The surface that the binder covers on its target, a Streptomyces chorismate mutase, is mostly helical and mixes charged, polar and nonpolar side chains. Every structure and binding effect described here is computed, not measured.

Target sequence: MTDLPLPGSAPGRPSRTSTALPHEESTMTLQTLPTSDKATTEAAIADLRSSIDELDAEILALLERRRELSETVQEVRIAAGGRRTEFSRENVIIKRYADRFGRPGSAIAMKLLEICRGTIKVSR

The binder is a 67-residue miniprotein that at first has no reliably predicted placement on the target.

Starting sequence: QEEEEEEEEILEEIYRLAIEIIRRIKRRFSKEEAEIYLDYLEYYMRLVERGEIEDALEALKEIKRYI

Backbone model:
């Protein structure tokens, strides 16, 4: 049985593990970032963007795999006399994403399900 | 003739159910939570736009079960 709890009832947020150093009073540091770090900062940003591009490629590949599985599930359900889509299952998925990311998360889930349901025409 | 009446009955049920769902969402949830559930409703109401009215009715029944 898949009963969805109400969204917004205190779902846990993932905690960030960023840790600021405790105050060290032995020396006072007036600067926050040296000026010579602009080139280093730009290089670090470029590296992070390259990593994000790789993640986006992985995400797209996962979406394609998910769509293929969802289409297979739909075919099996239809062959067994059921409906193409099980909406109670879709609600569980939407809730999972909303619990993690709020309204943007549910929006992602709804678009993902739309893509994977097999009702979206893919033009050449 | 009878098919058109049956479709009209399904559409009427869909819109009655949608109104009830909206009323329940607004009564039970904060503004931000309500927006999430209203997005759920809008997502499934698009099935009506595509002519998938039987699927739309089933989807709305499932939303009502969870709120």
């Amino acid at each position: 049985m898949t009963d969805l709890p109400l969204p917004g009832s205190a779902p846990g947020r993932p905690s960030r593990t960023s840790t600021a150093l405790p105050h060290e009073e032995s020396t006072m540091t007036l600067q926050t970032l040296p000026t010579s770090d602009k080139a280093t900062t730009e290089a670090a940003i470029a590296d992070l963007r390259s990593s994000i591009d790789e993640l986006d490629a992985e995400i797209l590949a996962l979406l394609e795999r998910r769509r293929e599985l969802s289409e297979t599930v739909q075919e099996v359900r239809i062959a067994a006399g059921g409906r193409r889509t099980e909406f109670s299952r879709e609600n569980v998925i939407i809730k999972r994403y909303a619990d993690r990311f709020g309204r943007p998360g549910s929006a992602i889930a709804m678009k993902l399900l739309e893509i994977c349901r097999g009702t979206i025409k893919v033009s050449r | 003739q009878e098919e058109e009446e049956e479709e009209e009955e399904i559409l009427e049920e869909i819109y009655r159910l949608a109104i009830e769902i909206i009323r329940r969402i607004k009564r039970r949830f904060s503004k931000e939570e309500a927006e999430i559930y209203l997005d759920y409703l809008e997502y499934y109401m698009r099935l009506v736009e595509r002519g998938e009215i039987e699927d739309a009715l089933e989807a709305l029944k499932e939303i009502k079960r969870y709120i």

## Positions 40 and 66

The first variant has phenylalanine in place of Tyr40, on binder helix 2, and tryptophan in place of Tyr66, on helix 3. Neither tyrosine has dependable contacts. Does the pair favour or disfavour binding?

It strongly favours predicted binding, and this variant becomes the current lead. Both rings rest against the target's Asn91 and Lys95, and Phe40 also meets Ile94. They probably supply a better nonpolar face, though neither edit can be credited alone.

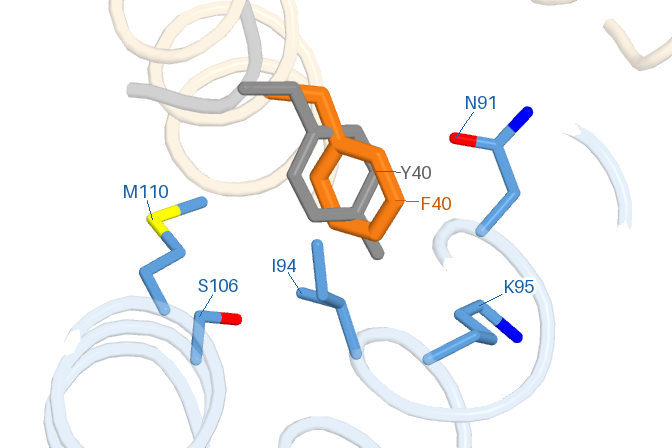
Phenylalanine (orange) in place of Tyr40 (gray), with target residues in blue, including Asn91, Ile94 and Lys95. Here and below, any dashes link polar atoms that lie close in one sampled model; the text follows the consensus of the predictions, so the two can differ.

## Position 66

Trp66 lies against target Asn91 and Lys95. Does phenylalanine in place of Trp66 improve or worsen binding?

It improves predicted binding and is carried forward. Phe66 keeps both contacts and adds target Val92, suggesting that the smaller ring fits this spot more closely.

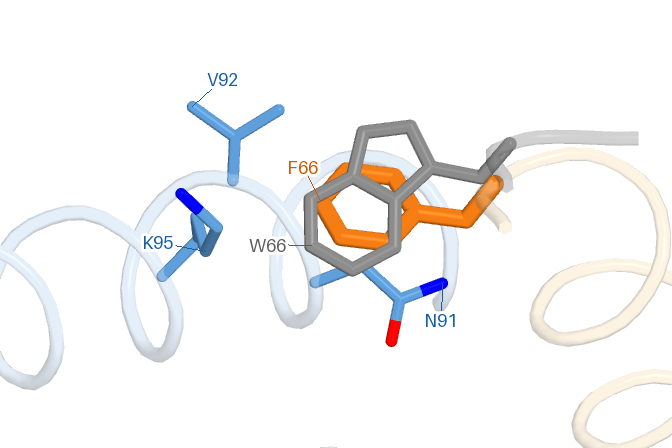
Phenylalanine in place of Trp66, with target Asn91, Val92 and Lys95.

## Position 37

Tyr37, on helix 2, leans on target Lys95. With glutamine in place of Tyr37, does the variant bind more tightly than the current lead?

No, it is predicted to bind far less tightly. Gln37 makes no lasting contact, and Phe66 loses target Val92. New contacts from binder Asp39 to Met110 and binder Glu62 to the Ser88 backbone do not compensate. The ring may steady the interface by covering the lysine's hydrocarbon stem.

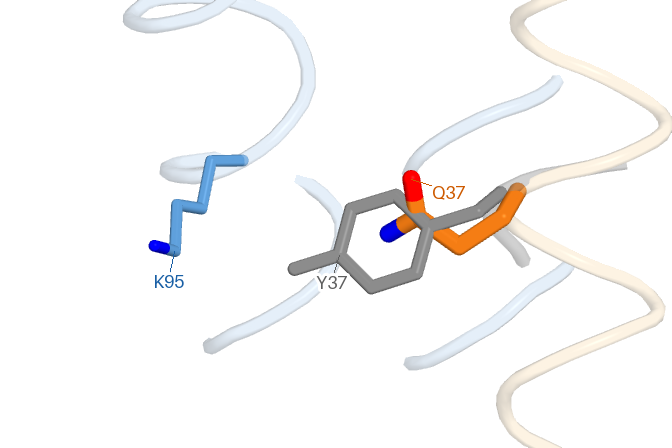
Glutamine in place of Tyr37, with target Lys95.

## Position 63

Ile63, on helix 3, only grazes target Asn91. Is serine in place of Ile63 an upgrade?

No, it is a predicted downgrade. Ser63 still grazes Asn91, and binder Ile36 gains contact with target Arg103. Neither explains the decline, but a small polar residue may leave the binder's own helices less well packed.

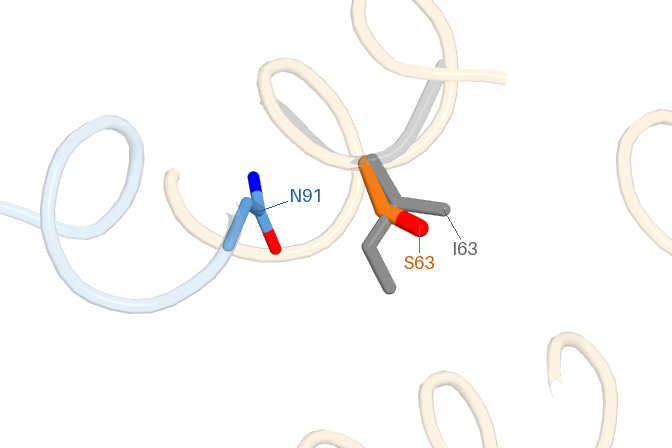
Serine in place of Ile63, with target Asn91.

## Positions 58 and 62

On helix 3, Glu58 touches target Arg83 and Phe87, and Glu62 touches Phe87. Do lysine in place of Glu58 and aspartate in place of Glu62 favour or disfavour binding?

They disfavour it in the model. The contacts persist, but Lys58 brings a positive charge close to Arg83. Repulsion is a plausible cause, although the shorter Asp62 could contribute.

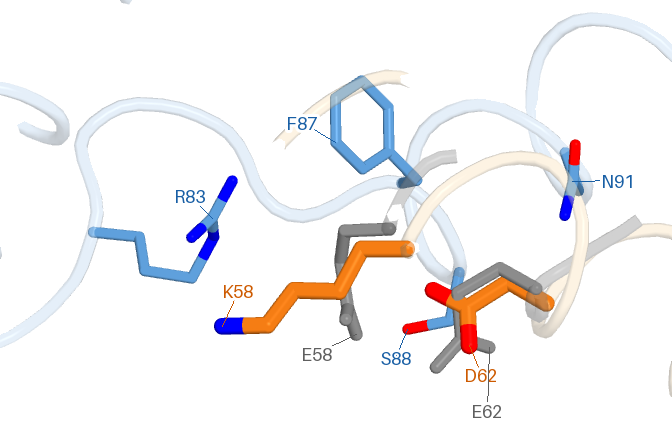
Lysine in place of Glu58 and aspartate in place of Glu62, with target Arg83, Phe87, Ser88 and Asn91.

## Positions 35 and 66

Glu35, on helix 2, forms a salt bridge with target Arg103, while Phe66 covers Asn91, Val92 and Lys95. Do alanine in place of Glu35 and leucine in place of Phe66 improve or worsen binding?

They greatly worsen predicted binding. Ala35 touches Arg103 without a salt bridge, and Leu66 reaches only Asn91. Binder Tyr44 loses its packing against Asn91, while Phe40 picks up target Met110. Either edit could be responsible.

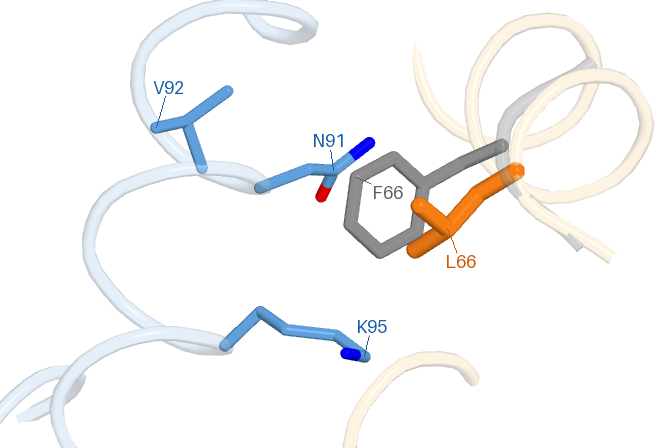
Leucine in place of Phe66, with target Asn91, Val92 and Lys95.

## Positions 39 and 66

Asp39, on helix 2, also pairs with target Arg103. With glutamate in place of Asp39, and leucine in place of Phe66 over the target's Val92 patch, does the variant bind more tightly than the current lead?

No, far less tightly by prediction. The binder can no longer be placed reliably, so contacts cannot tell us how the edits share the loss.

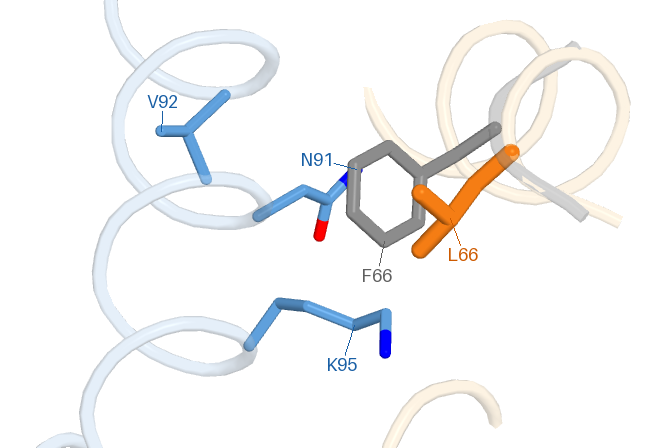
Leucine in place of Phe66, beside target Asn91, Val92 and Lys95.

## Position 66 alone

Is leucine in place of Phe66, the ring over target Asn91, Val92 and Lys95, an upgrade by itself?

No, it is a large predicted downgrade. Leu66 keeps only Asn91, and again binder Tyr44 stops packing against Asn91 while Phe40 gains Met110. Nonpolar character alone seems insufficient without a ring's flat face and reach. This edit could account for both preceding losses, leaving the effects at 35 and 39 unresolved.

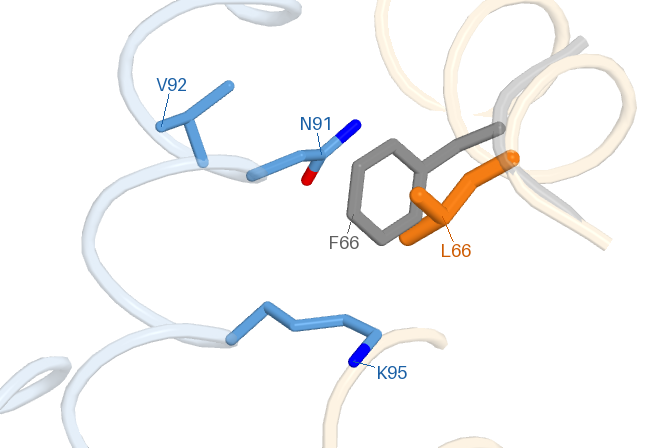
Target Asn91, Val92 and Lys95, with leucine in place of the binder's Phe66.

## Positions 52 and 66

Glu52 sits in a binder loop with no lasting target contact, whereas Phe66 meets Asn91, Val92 and Lys95. Do leucine in place of Glu52 and leucine in place of Phe66 favour or disfavour binding?

They strongly disfavour computed binding, and no dependable placement emerges. Losing the ring is probably enough, and the loop edit offers no rescue.

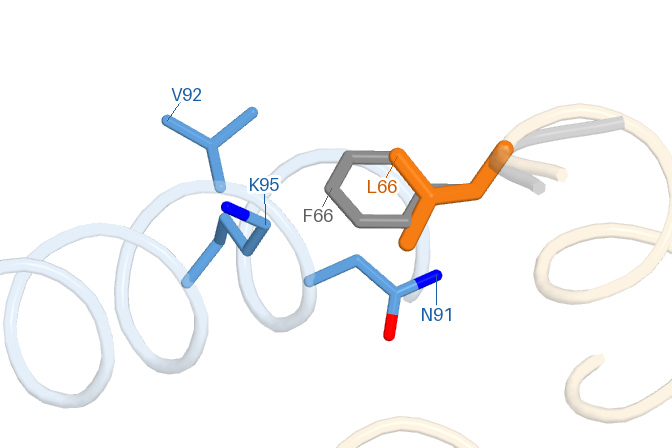
Leucine in place of Phe66, near target Asn91, Val92 and Lys95.

## Positions 36 and 58

Ile36, on helix 2, rests on target Ala98, and Glu58 on Arg83 and Phe87. Do tyrosine in place of Ile36 and glutamine in place of Glu58 improve or worsen binding?

They sharply worsen predicted binding, leaving the binder's position uncertain. Tyrosine might crowd Ala98, and glutamine removes a negative charge near Arg83, but there are no reliable contacts to support either explanation.

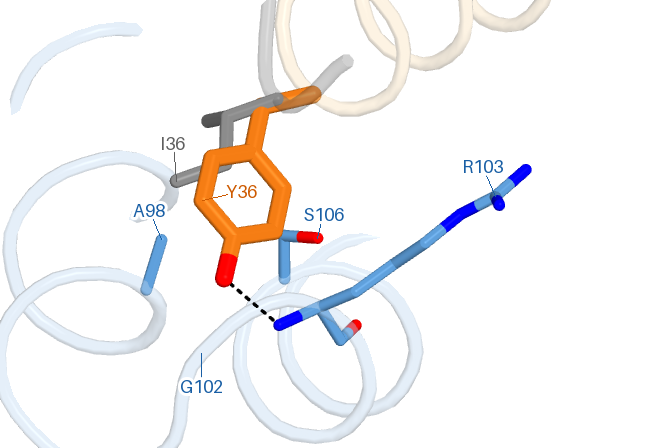
Tyrosine in place of Ile36, with target Ala98, Gly102, Arg103 and Ser106.

## Position 63 again

The current lead still has Ile63 brushing target Asn91. With leucine in place of Ile63, does the variant bind more tightly?

Yes, it is predicted to, and it becomes the current lead. Leu63 touches Asn91 just as lightly, so target contacts do not explain the gain. Leucine suits helices well and, unlike serine, preserves nonpolar bulk, which may support the binder's fold.

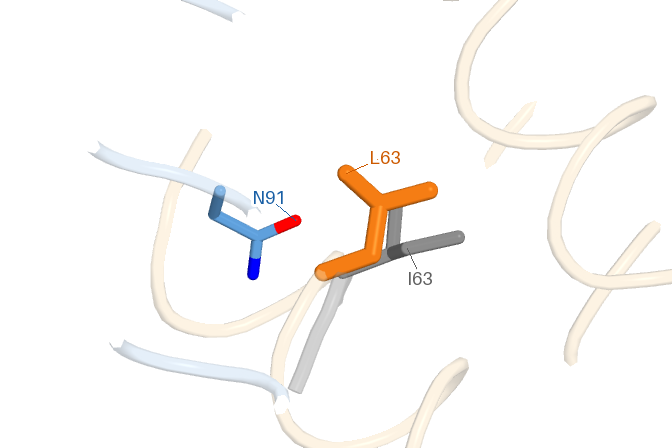
Leucine in place of Ile63, with target Asn91.

## Position 43

Tyr43, on helix 2, hydrogen-bonds to target Glu90 and Arg117 and lies against Ile94 and Met110. Is phenylalanine in place of Tyr43 an upgrade?

No, it is a sideways move in the model, and tyrosine stays. Phe43 loses the hydrogen bonds, keeps the packing and adds target Leu113 and Glu114. The broader contact may offset the missing hydroxyl.

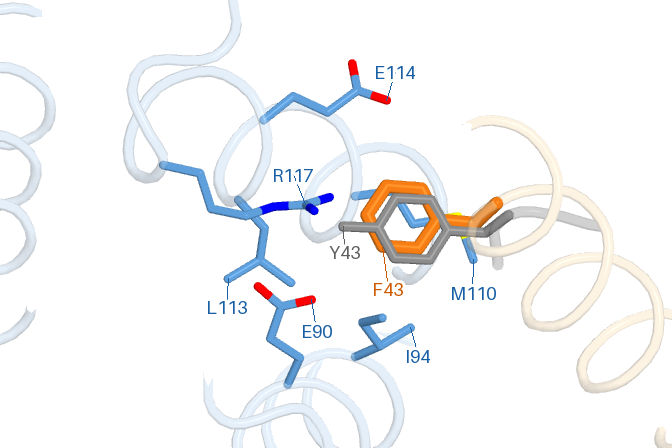
Phenylalanine in place of Tyr43, with target Glu90, Ile94, Met110, Leu113, Glu114 and Arg117.

## Position 46

Arg46, on helix 2, sits near the target's similarly charged Lys111. Does leucine in place of Arg46 favour or disfavour binding?

It is predicted to do neither, so arginine remains. Leu46 removes the like-charge pairing but finds no steady partner. Any repulsion is probably mild, as flexible charged chains can move apart.

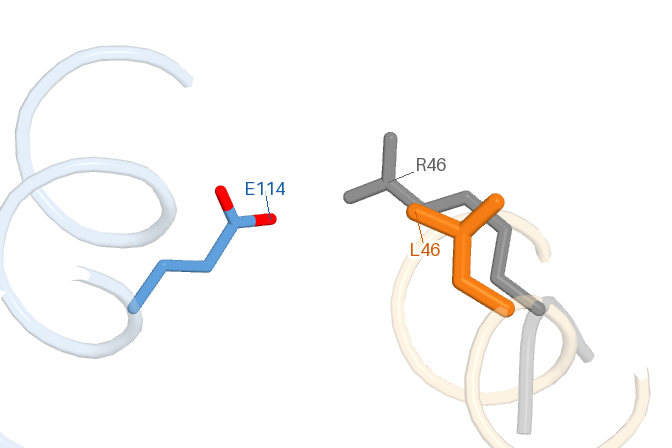
Leucine in place of Arg46, with target Glu114.

## Positions 40 and 66 again

Both binder phenylalanines touch target Asn91 and Lys95, with Phe40 also on Ile94 and Phe66 on Val92. Do leucine in place of Phe40 and methionine in place of Phe66 improve or worsen binding?

They greatly worsen modelled binding. Leu40 meets Ile94 and Met110, Met66 only Asn91, and binder Tyr37 also lets go of Lys95. This stretch appears to prefer rings, though the effect at 40 is not isolated.

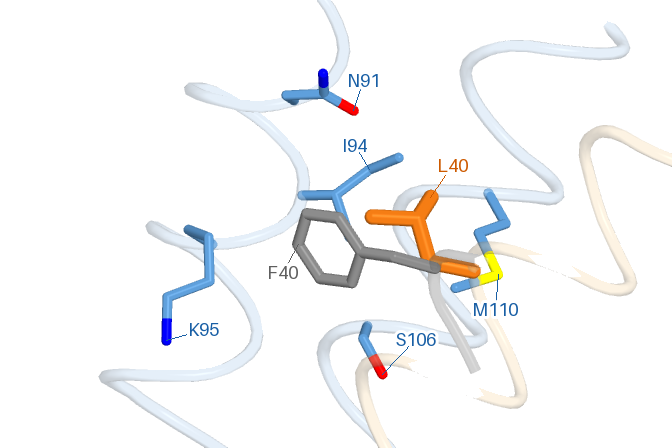
Leucine in place of Phe40, with target Asn91, Ile94, Lys95, Ser106 and Met110.

## Position 39

Binder Asp39 holds a salt bridge to target Arg103. With asparagine in place of Asp39, does the variant bind more tightly than the current lead?

No, it is expected to bind less tightly. Asn39 merely skims target Ser106 and Met110, and binder Ile36 loses Ala98. Because asparagine is about the size of aspartate, the missing charge is the likely cause.

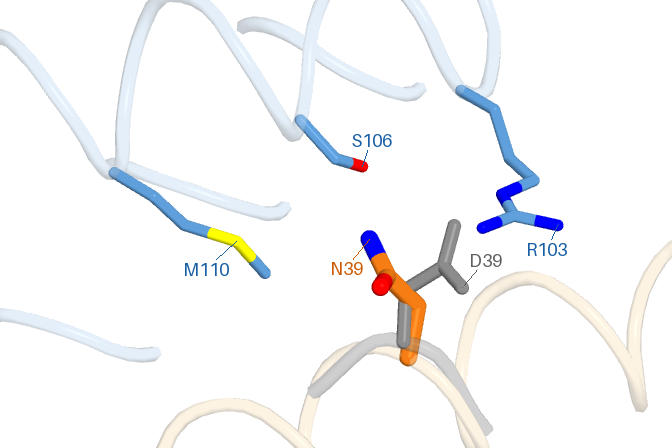
Asparagine in place of Asp39, with target Arg103, Ser106 and Met110.

## Position 29

Phe29 lies in a binder loop and makes no consistent target contact. Is histidine in place of Phe29 an upgrade?

No, predicted binding is about level, and the edit is not kept. His29 finds no partner either, which probably explains the indifference.

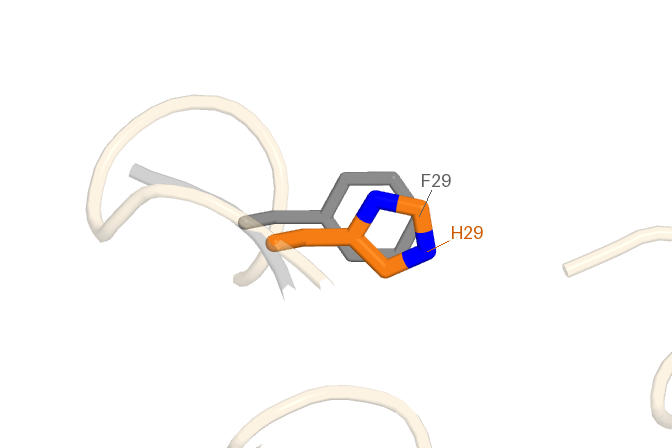
Histidine in place of Phe29, with no target residue near enough to draw.

## Positions 47 and 62

Leu47 on helix 2 and Glu62 on helix 3 both touch target Phe87. Do histidine in place of Leu47 and asparagine in place of Glu62 favour or disfavour binding?

They do neither in the prediction, and the current lead stands. Both new residues still meet Phe87, and Asn62 adds target Ser88. These positions may be tolerant, or the two effects may cancel.

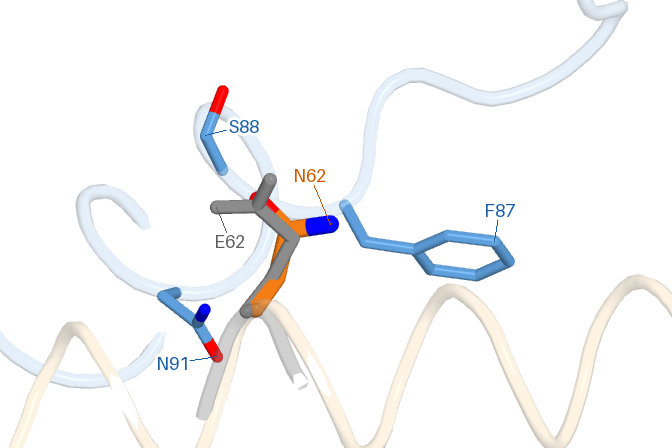
Asparagine in place of Glu62, with target Phe87, Ser88 and Asn91.

## Position 10

Ile10, on helix 1, has no regular contact with the target. Does threonine in place of Ile10 improve or worsen binding?

Neither; it looks neutral in the model, and isoleucine stays. Thr10 is likewise away from the interface, presumably too far to matter.

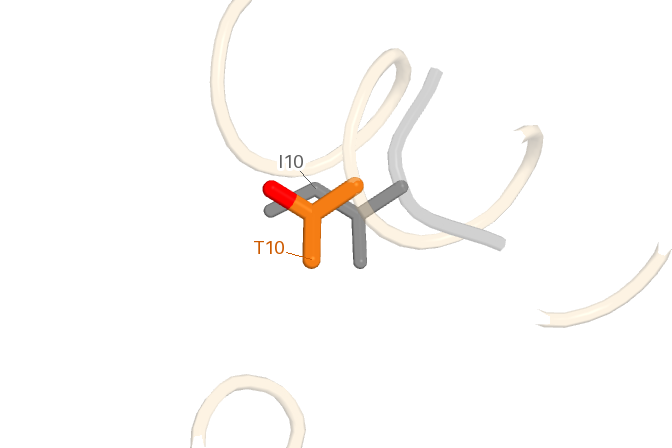
Threonine in place of Ile10, with no target residue close enough to show.

## Position 59

Ala59, on helix 3, sits against target Phe87. With tryptophan in place of Ala59, does the variant bind more tightly than the current lead?

No, its computed binding is far weaker. Trp59 touches target Phe87 and Glu90, but binder Phe40 loses Asn91, Tyr44 loses Phe87, and Tyr43 loses its hydrogen bond to Glu90. The large ring probably wedges the surfaces apart.

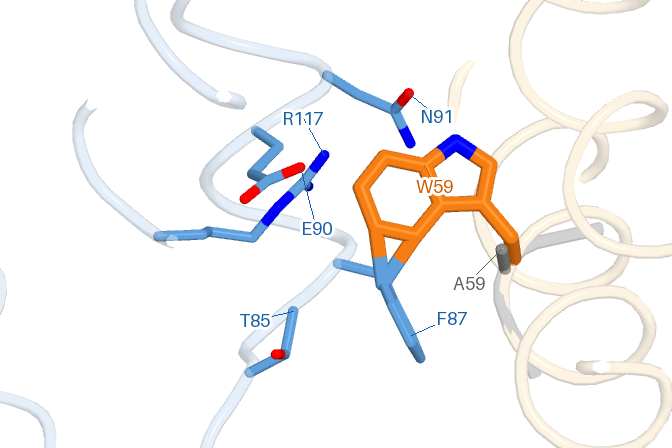
Tryptophan in place of Ala59, with target Thr85, Phe87, Glu90, Asn91 and Arg117.

## What this target wants

The best design overall carries phenylalanine in place of Tyr40, leucine in place of Ile63 and phenylalanine in place of Tyr66. It is predicted to bind far better than the start, with a confidently modelled interface.

Final sequence: QEEEEEEEEILEEIYRLAIEIIRRIKRRFSKEEAEIYLDFLEYYMRLVERGEIEDALEALKELKRFI

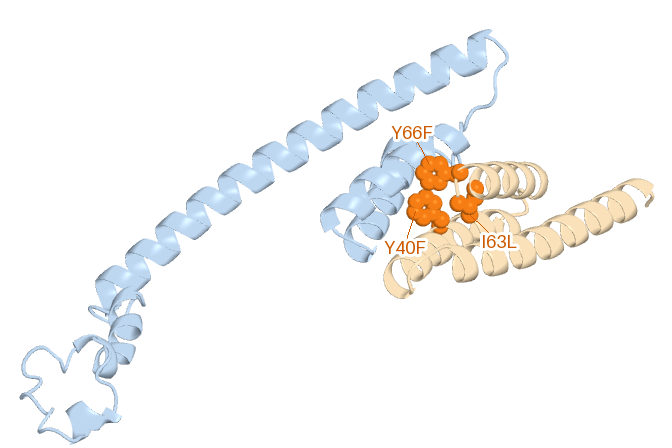
The final complex, with the target pale blue, the binder pale orange and side chains that differ from the start as orange spheres.

The predictions favour an aromatic face on binder helices 2 and 3. Tyr37, Phe40 and Phe66 together cover the target's Asn91, Val92, Ile94 and Lys95, with phenylalanine the best residue tried at 66. Binder Tyr44 meets Phe87 and hydrogen-bonds to Asn91, while position 43 accepts tyrosine or phenylalanine against Ile94 and Met110.

Around that face, they favour a small residue at binder position 59 against target Phe87, leucine at 63, and a negative charge at 39 facing target Arg103. Binder Glu35 and Asp55 add salt bridges to Arg103 and Arg83, respectively, though neither is tested alone.

The predictions argue against giving up the rings at 37 or 66, adding great bulk at 59, putting a small polar residue at 63 or neutralising 39, and less certainly against a positive charge near target Arg83. The edits tried at binder positions 10, 29 and 46 offer no predicted gain.